The target is an ABM domain-containing protein from Micrococcales.

Target sequence: MKLQILNQTPHATGDNLSSLRKVSHTMIRTILTLQVAPERVRALLGFYETEKILQKSIDMSGAVAGEFAVSTDGSGTILVTALWPDRAAYDAWLANEFRAESNGRMAALLEDDAVGVGQSFEILHEVFGA

Starting binder sequence: NSIEELLEEVKEKGNSQAILMAFFSEVGKKSEKLADGAVAVLKYLLKQGEKKKAKKRAEFLLFNLNAFFSEESKERIREAIKQ

Here is the predicted structure of the unmutated complex.
Amino acid sequence: MKLQILNQTPHATGDNLSSLRKVSHTMIRTILTLQVAPERVRALLGFYETEKILQKSIDMSGAVAGEFAVSTDGSGTILVTALWPDRAAYDAWLANEFRAESNGRMAALLEDDAVGVGQSFEILHEVFGA
Amino acid sequence: NSIEELLEEVKEKGNSQAILMAFFSEVGKKSEKLADGAVAVLKYLLKQGEKKKAKKRAEFLLFNLNAFFSEESKERIREAIKQ
């Protein structure tokens, strides 16, 4: 949403401005960075797919979307992202037993250097392409 | 299955993460022994001078394995890495 547009009077033009549908609660984006040897990227992706970790974050805790991405520089750096409707949904995932169980199995495979601590961000501005 | 066996394996093999996860699997995810094992491994790493490794391990336990630990157990983990 454009900030300048948010200051305008929301009159019923045909543009029933997207600001009129703007959720007042701030959505949350989370990011987890993983580092693996480049040849292990597919195995880690396979683990995520087999365990359905991203899908379960949606089904069990209300995540809106999730992505598993690898850096295009060939380094084996992986970015796991998720989008949450609010902080409470993310907190429910953090407390989820399946999450802990799957992370334990993942860590046993990846050893000490692979897993970072997740970060969370409030989304304060968002623009969608056509 | 005992703390002594856990620590002996850690000392022998030098890879505490995988060994600790195997210990957790053996004792069950809600056993009070989870915190006992976690604290023992953290204290061992600190005694060996591996402070960065111990802190990173504690962060993983507290954040990624959050659901395995009661609040009391999490506090024990936090206290174990305070030097």

Every structure and binding effect described here is a computer prediction, not a measurement.

## Variant 1

What does Gln17→Lys + Met21→Leu do in the binder's helix 2?

Result: The variant is predicted to bind more weakly. Gln17 had hydrogen-bonded to the backbone of target Ala107, while Met21 lay against Gly104 and Ala108. The edited binder cannot be placed reliably, and either edit could be responsible.

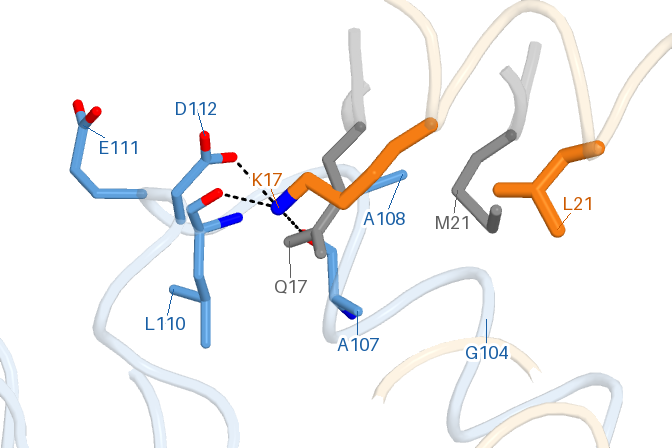
Gln17→Lys + Met21→Leu near target Gly104, Ala107 and Asp112, with old side chains gray, new ones orange and target residues blue. In every panel, a dashed line is a polar contact in that particular model; the text counts only contacts that most of the models share.

## Variant 2

How does Phe63→His fare in helix 4?

Result: Predicted binding is much weaker. Phe63 rests against target Leu94, Val117 and Gly118, and with histidine the docking becomes uncertain. The starting arrangement may depend on that nonpolar ring.

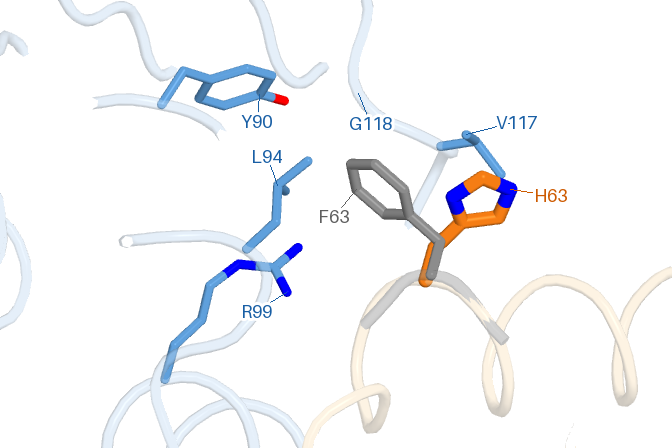
Phe63→His overlaid near target Leu94, Val117 and Gly118.

## Variant 3

What follows from Leu65→Tyr, also in helix 4?

Result: This edit is predicted to strengthen binding greatly, and it enters the working design. Leu65 sat against target Ala100 and Asn103, which tyrosine only grazes. The binder shifts, shedding some Gln17 and Met21 contacts, while its Asn15 gains hydrogen bonds to the backbone of target Leu110 and Asp112. The benefit probably comes from this repositioning.

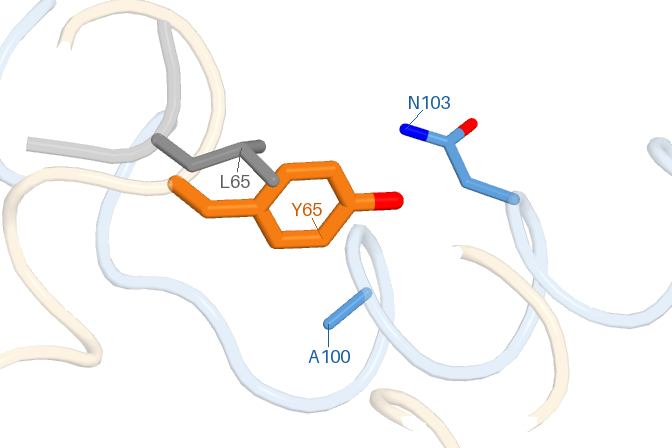
Leu65→Tyr near target Ala100 and Asn103, with the old binder laid onto the new pose.

## Variant 4

What about Gly14→Phe, in the loop before helix 2?

Result: The variant is predicted to bind much more weakly. Both residues merely brush target Asp112, but the binder's Asn15 loses its hydrogen bond to that residue's backbone. Glycine may allow a loop shape that phenylalanine resists.

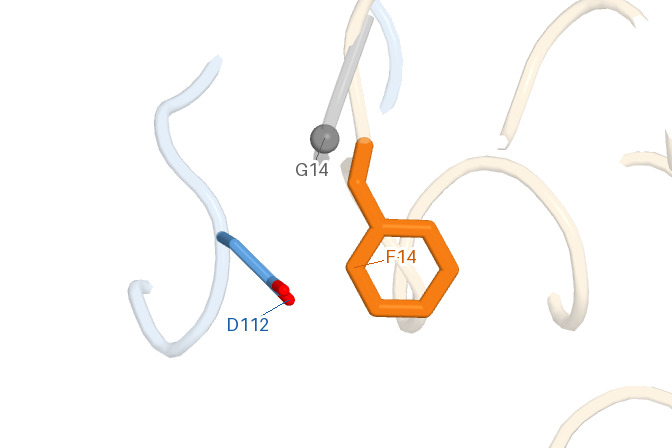
Gly14→Phe beside target Asp112.

## Variant 5

What happens with Asn64→Leu in helix 4?

Result: The edit is predicted to weaken binding sharply. Asn64 hydrogen-bonds to the backbone of target Gly116 and Gly118. Leucine is similar in size but has no amide to make those bonds, which likely explains why no dependable pose emerges.

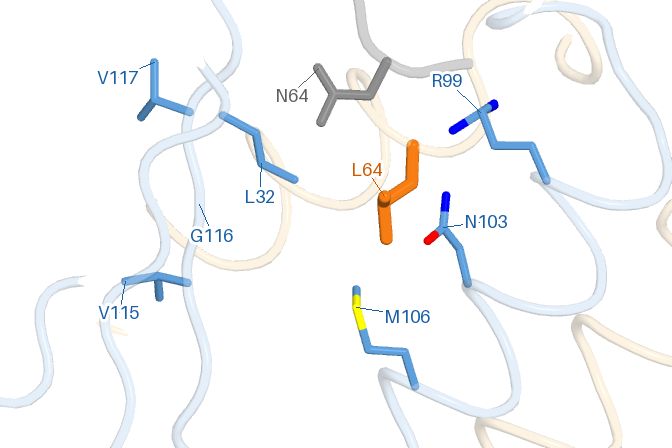
Asn64→Leu near target Arg99, Gly116 and Val117.

## Variant 6

How does Phe63→Met compare?

Result: Predicted binding is about the same, and Phe63 stays. Its ring now touches target Tyr90, Val117 and Gly118. Methionine keeps only Val117, which the binder's Asn64 also comes to touch. In this pose, an aromatic ring seems dispensable.

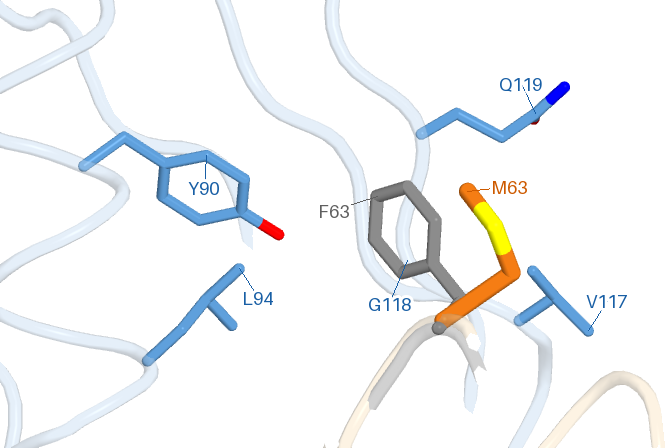
Phe63→Met near target Tyr90, Val117 and Gly118.

## Variant 7

What does Gln17→Tyr do in helix 2?

Result: The variant is predicted to bind far more weakly. Gln17 now hydrogen-bonds to the backbone of target Asp113, Ala114 and Val115. Tyrosine lies against Ala107, Leu110, Asp112 and Val115 but gives up those bonds. Touching more of this loop apparently cannot replace pairing with its backbone.

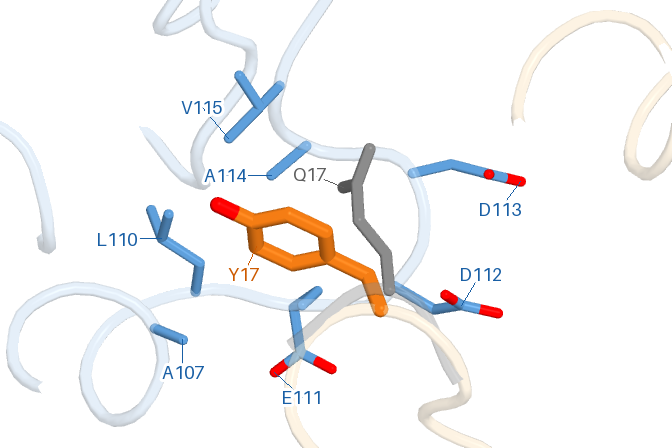
Gln17→Tyr near target Asp112, Asp113, Ala114 and Val115.

## Variant 8

What comes of pairing loop and helix edits in Asn15→Gln + Phe63→His?

Result: Predicted binding is essentially unchanged, and neither edit is kept. Gln15 loses asparagine's hydrogen bonds to the backbone of target Leu110 and Asp112. His63 retains phenylalanine's contacts and adds a hydrogen bond to the Gly118 backbone. A loss and a gain may cancel, and histidine appears to fit this pose better than the starting one.

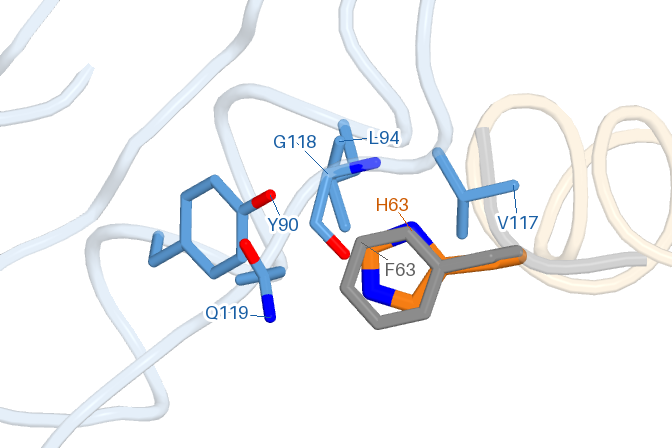
Phe63→His near target Tyr90, Val117 and Gly118.

## Variant 9

And Asn15→Trp, in the same loop?

Result: This is predicted to weaken binding greatly. Asparagine's bonds to target Leu110 and Asp112 vanish, and tryptophan finds no lasting contact. The binder's Ser16 also loses its backbone bond to Asp112, suggesting that the bulky ring unsettles its neighbours.

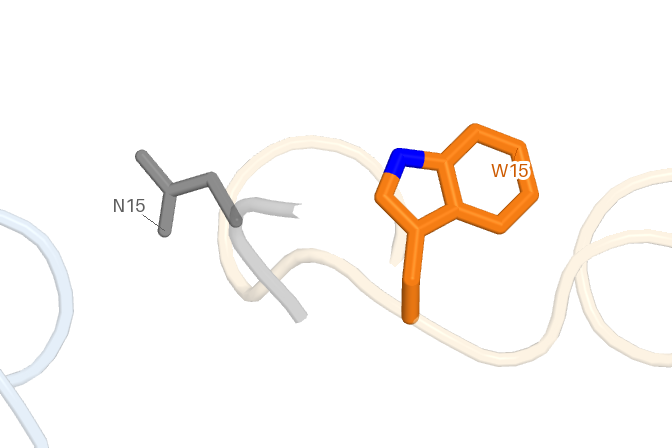
Asn15→Trp, with the old binder laid onto the new pose.

## Variant 10

How does Ala22→Asn + Lys56→Arg fare, across helices 2 and 4?

Result: The pair is predicted to strengthen binding, and both edits join the working design. Lys56 hardly reached target Asp113, whereas arginine forms a salt bridge with it. Asn22, like alanine, only skims Gly104, and the binder's Asn64 gains a hydrogen bond to Asn103. The salt bridge is a plausible contributor, but neither edit is tested alone.

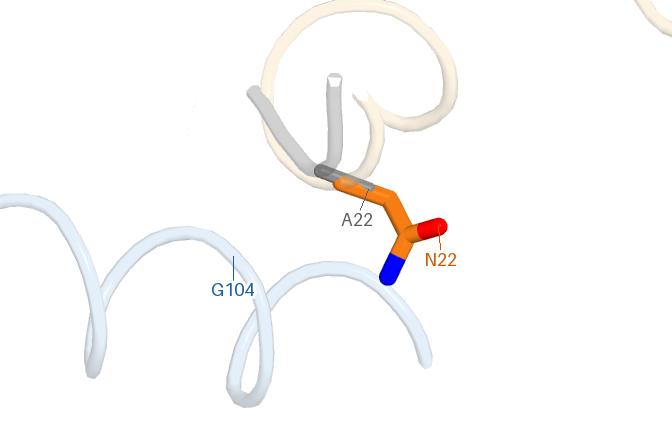
Ala22→Asn beside target Gly104.

## Variant 11

What does Ala67→Pro do in helix 4?

Result: The variant is predicted to bind more tightly and becomes the working design. Alanine touched target Ala95, and proline's ring reaches Leu94 as well. The binder's Asn22, Ser25 and Lys29 also settle against Gly104, Ala100 and Ala95, respectively, though Met21 loses some contacts. Proline often disrupts helices, but here its compact, nonpolar ring seems to suit the surface.

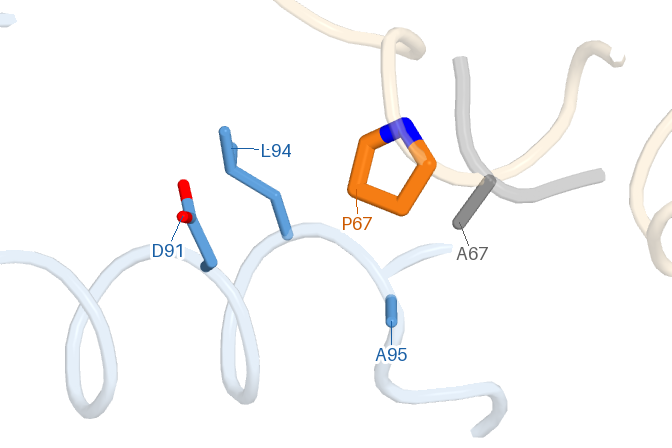
Ala67→Pro near target Asp91, Leu94 and Ala95.

## Variant 12

What follows from Ala18→Glu + Arg56→Lys, in helices 2 and 4?

Result: Predicted binding is far weaker. Ala18 nestled against target Ala107 and Ala108, and glutamate keeps only Ala108. Lys56 touches Asp113, while Arg56 by now only brushed Val117. The binder shifts, breaking hydrogen bonds from its Asn15 and Ser16 to the target loop. Glutamate may be too large or acidic here, though the edits cannot be separated.

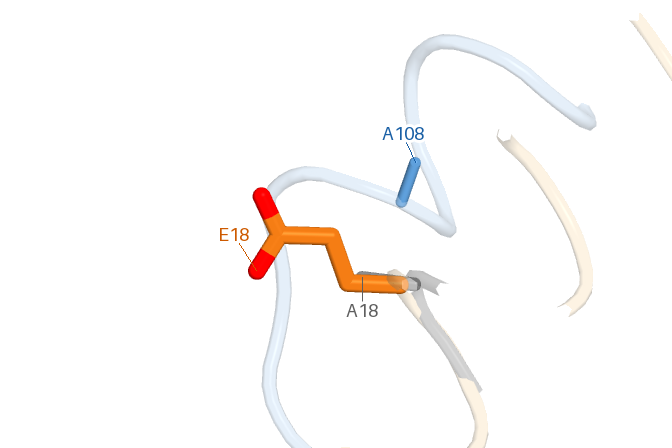
Ala18→Glu beside target Ala108, with the old binder laid onto the new pose.

## Variant 13

What about Glu59→Leu in helix 4?

Result: The edit is predicted to weaken binding severely, leaving no trustworthy pose. Glu59 makes only glancing contact with target Val117, so its contacts do not explain the loss.

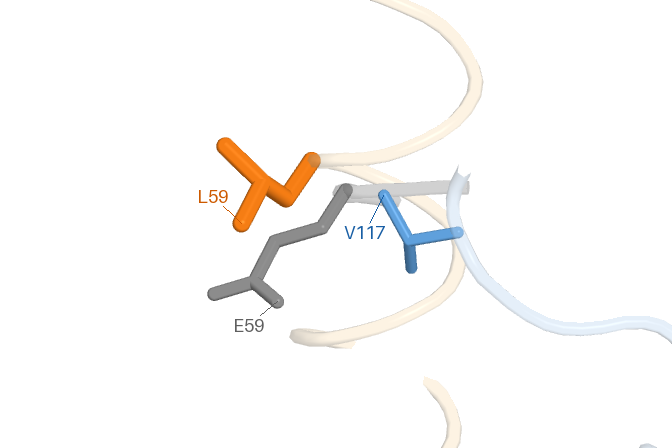
Glu59→Leu overlaid beside target Val117.

## Variant 14

How does Asn15→His + Asn64→Val fare?

Result: The variant is predicted to bind much more weakly, and its placement is uncertain. Asn15 had bonded to the backbone of target Ala107 and Leu110, and Asn64 to that of Gly116 and Gly118. Valine, like leucine, cannot make such side-chain bonds, but histidine may share the blame.

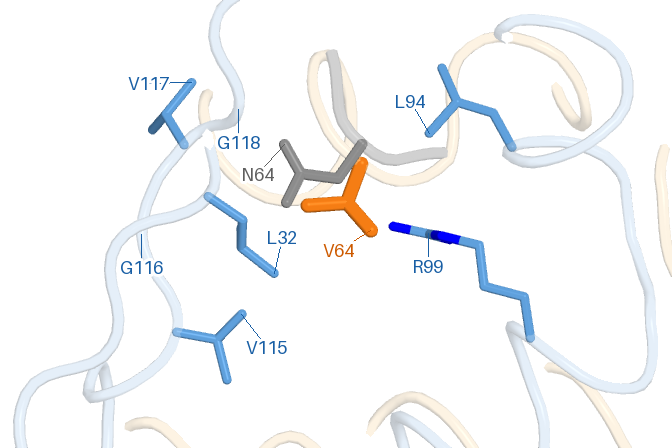
Asn64→Val overlaid near target Gly116, Val117 and Gly118.

## Variant 15

What happens with Glu59→Trp?

Result: Predicted binding again falls steeply, with no reliable docking. Glutamate's light contact with target Val117 offers little explanation, but both hydrophobic replacements so far are poorly tolerated.

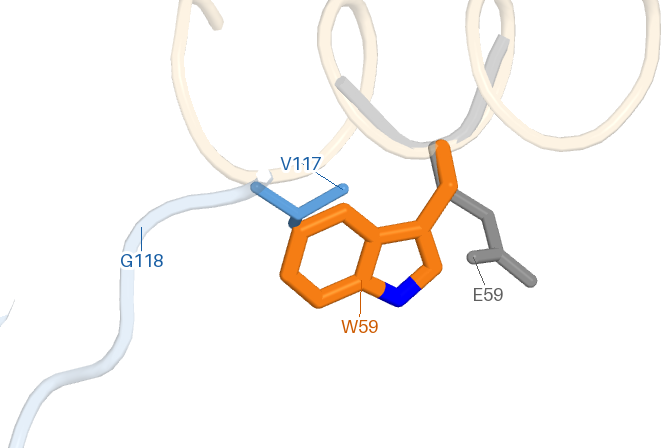
Glu59→Trp overlaid near target Val117 and Gly118.

## Variant 16

What does Ala18→Asn do by itself?

Result: It is predicted to weaken binding. Asn18 gives up alanine's contact with target Ala108 and hydrogen-bonds to the backbone of Ala107 and Leu110. Meanwhile the binder's Asn15 loses its bond to Leu110, and Asn22 and Ser25 lose contacts with the target helix. The new amide may simply compete with Asn15 for the same partners.

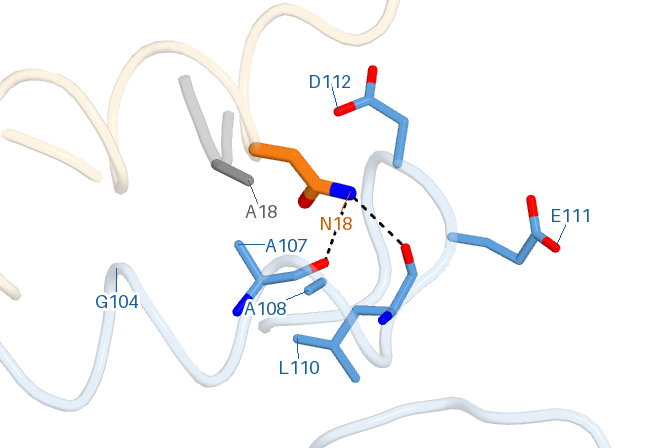
Ala18→Asn near target Ala107, Ala108 and Leu110.

## Variant 17

How does Glu59→Gln compare?

Result: The variant is predicted to bind more weakly, by less than with leucine or tryptophan. Glutamine grazes target Val117 just as glutamate did, while contacts along binder helix 2 rearrange. Every replacement tried removes the negative charge, so charge may matter, with polarity a partial substitute.

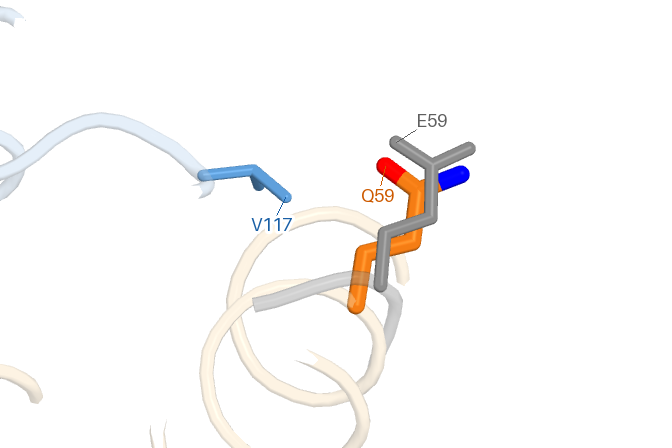
Glu59→Gln beside target Val117.

## Variant 18

What comes of Gln17→Met + Arg56→Trp?

Result: The pair is predicted to weaken binding greatly. Met17 still touches target Asp113 and Val115, but glutamine's hydrogen bonds to the backbone from Asp113 to Val115 are gone. Trp56 lies against Asp113 with no charge to complement it. The lost bonds echo Gln17→Tyr, though either edit could contribute.

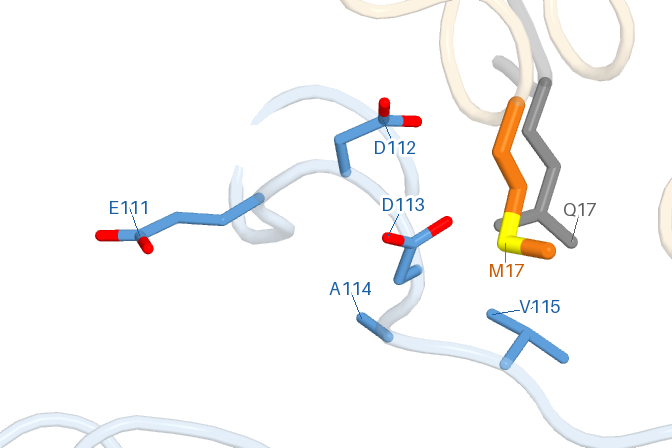
Gln17→Met near target Asp113, Ala114 and Val115.

## Variant 19

How does Ser25→Asn + Phe63→His fare, in helices 2 and 4?

Result: The variant is predicted to bind more tightly, and both edits are kept. Ser25 rested against target Ala100 and Glu101, whereas asparagine hydrogen-bonds to the Ala100 backbone. His63 gives up phenylalanine's Val117 contact but hydrogen-bonds to Tyr90 and the Gly118 backbone. Either edit may help, and histidine's mixed history suggests that its value depends on the surrounding design.

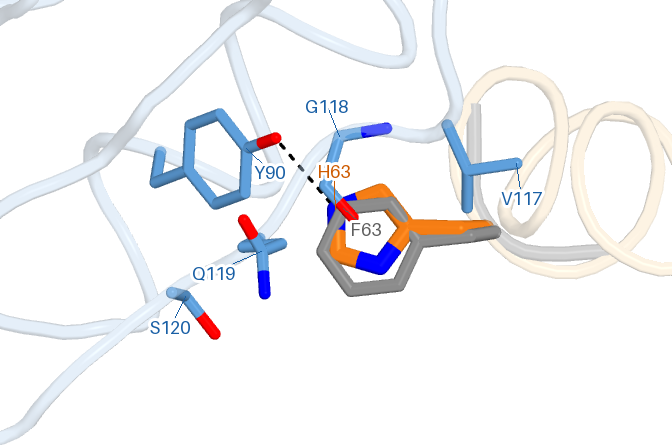
Phe63→His near target Tyr90, Gly118 and Gln119.

## What the target wants

Variant 19 is the best design overall, carrying Ala22→Asn + Ser25→Asn + Lys56→Arg + Phe63→His + Leu65→Tyr + Ala67→Pro. It is predicted to bind much more tightly than the start, with a confidently modelled interface.

Final binder sequence: NSIEELLEEVKEKGNSQAILMNFFNEVGKKSEKLADGAVAVLKYLLKQGEKKKAKRRAEFLLHNYNPFFSEESKERIREAIKQ

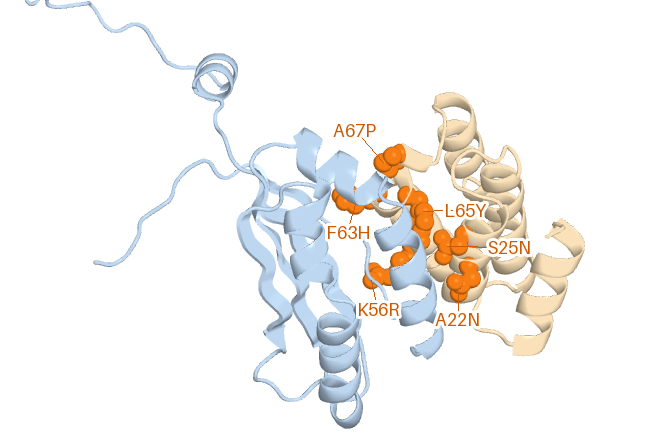
The final complex, with the target pale blue, the binder pale orange and side chains that differ from the start as orange spheres.

The predictions favor amide side chains that pair with the target's exposed backbone: binder Asn15 with Ala107 and Leu110, Gln17 with Asp113 to Val115, and Asn64 with Gly116 and Gly118. Asn22 and Asn25 extend this pattern along the target helix, although neither is tested alone.

Around these bonds, the modelled interface uses a small Ala18 against target Ala107 and Ala108, and nonpolar Met21, Phe60, Pro67 and Phe68 against the helices and Val115. Positively charged binder Lys53 and Arg57 meet acidic Asp112 and Asp113. Position 63 accepts several side chains in the shifted pose, with histidine adding hydrogen bonds. Gly14, Glu59 and Tyr65 are favored despite limited direct contact.

The predictions argue against bulky rings at binder positions 14, 15 and 17, a hydrophobic residue at 64, larger side chains at 18, and removing the charge at 59.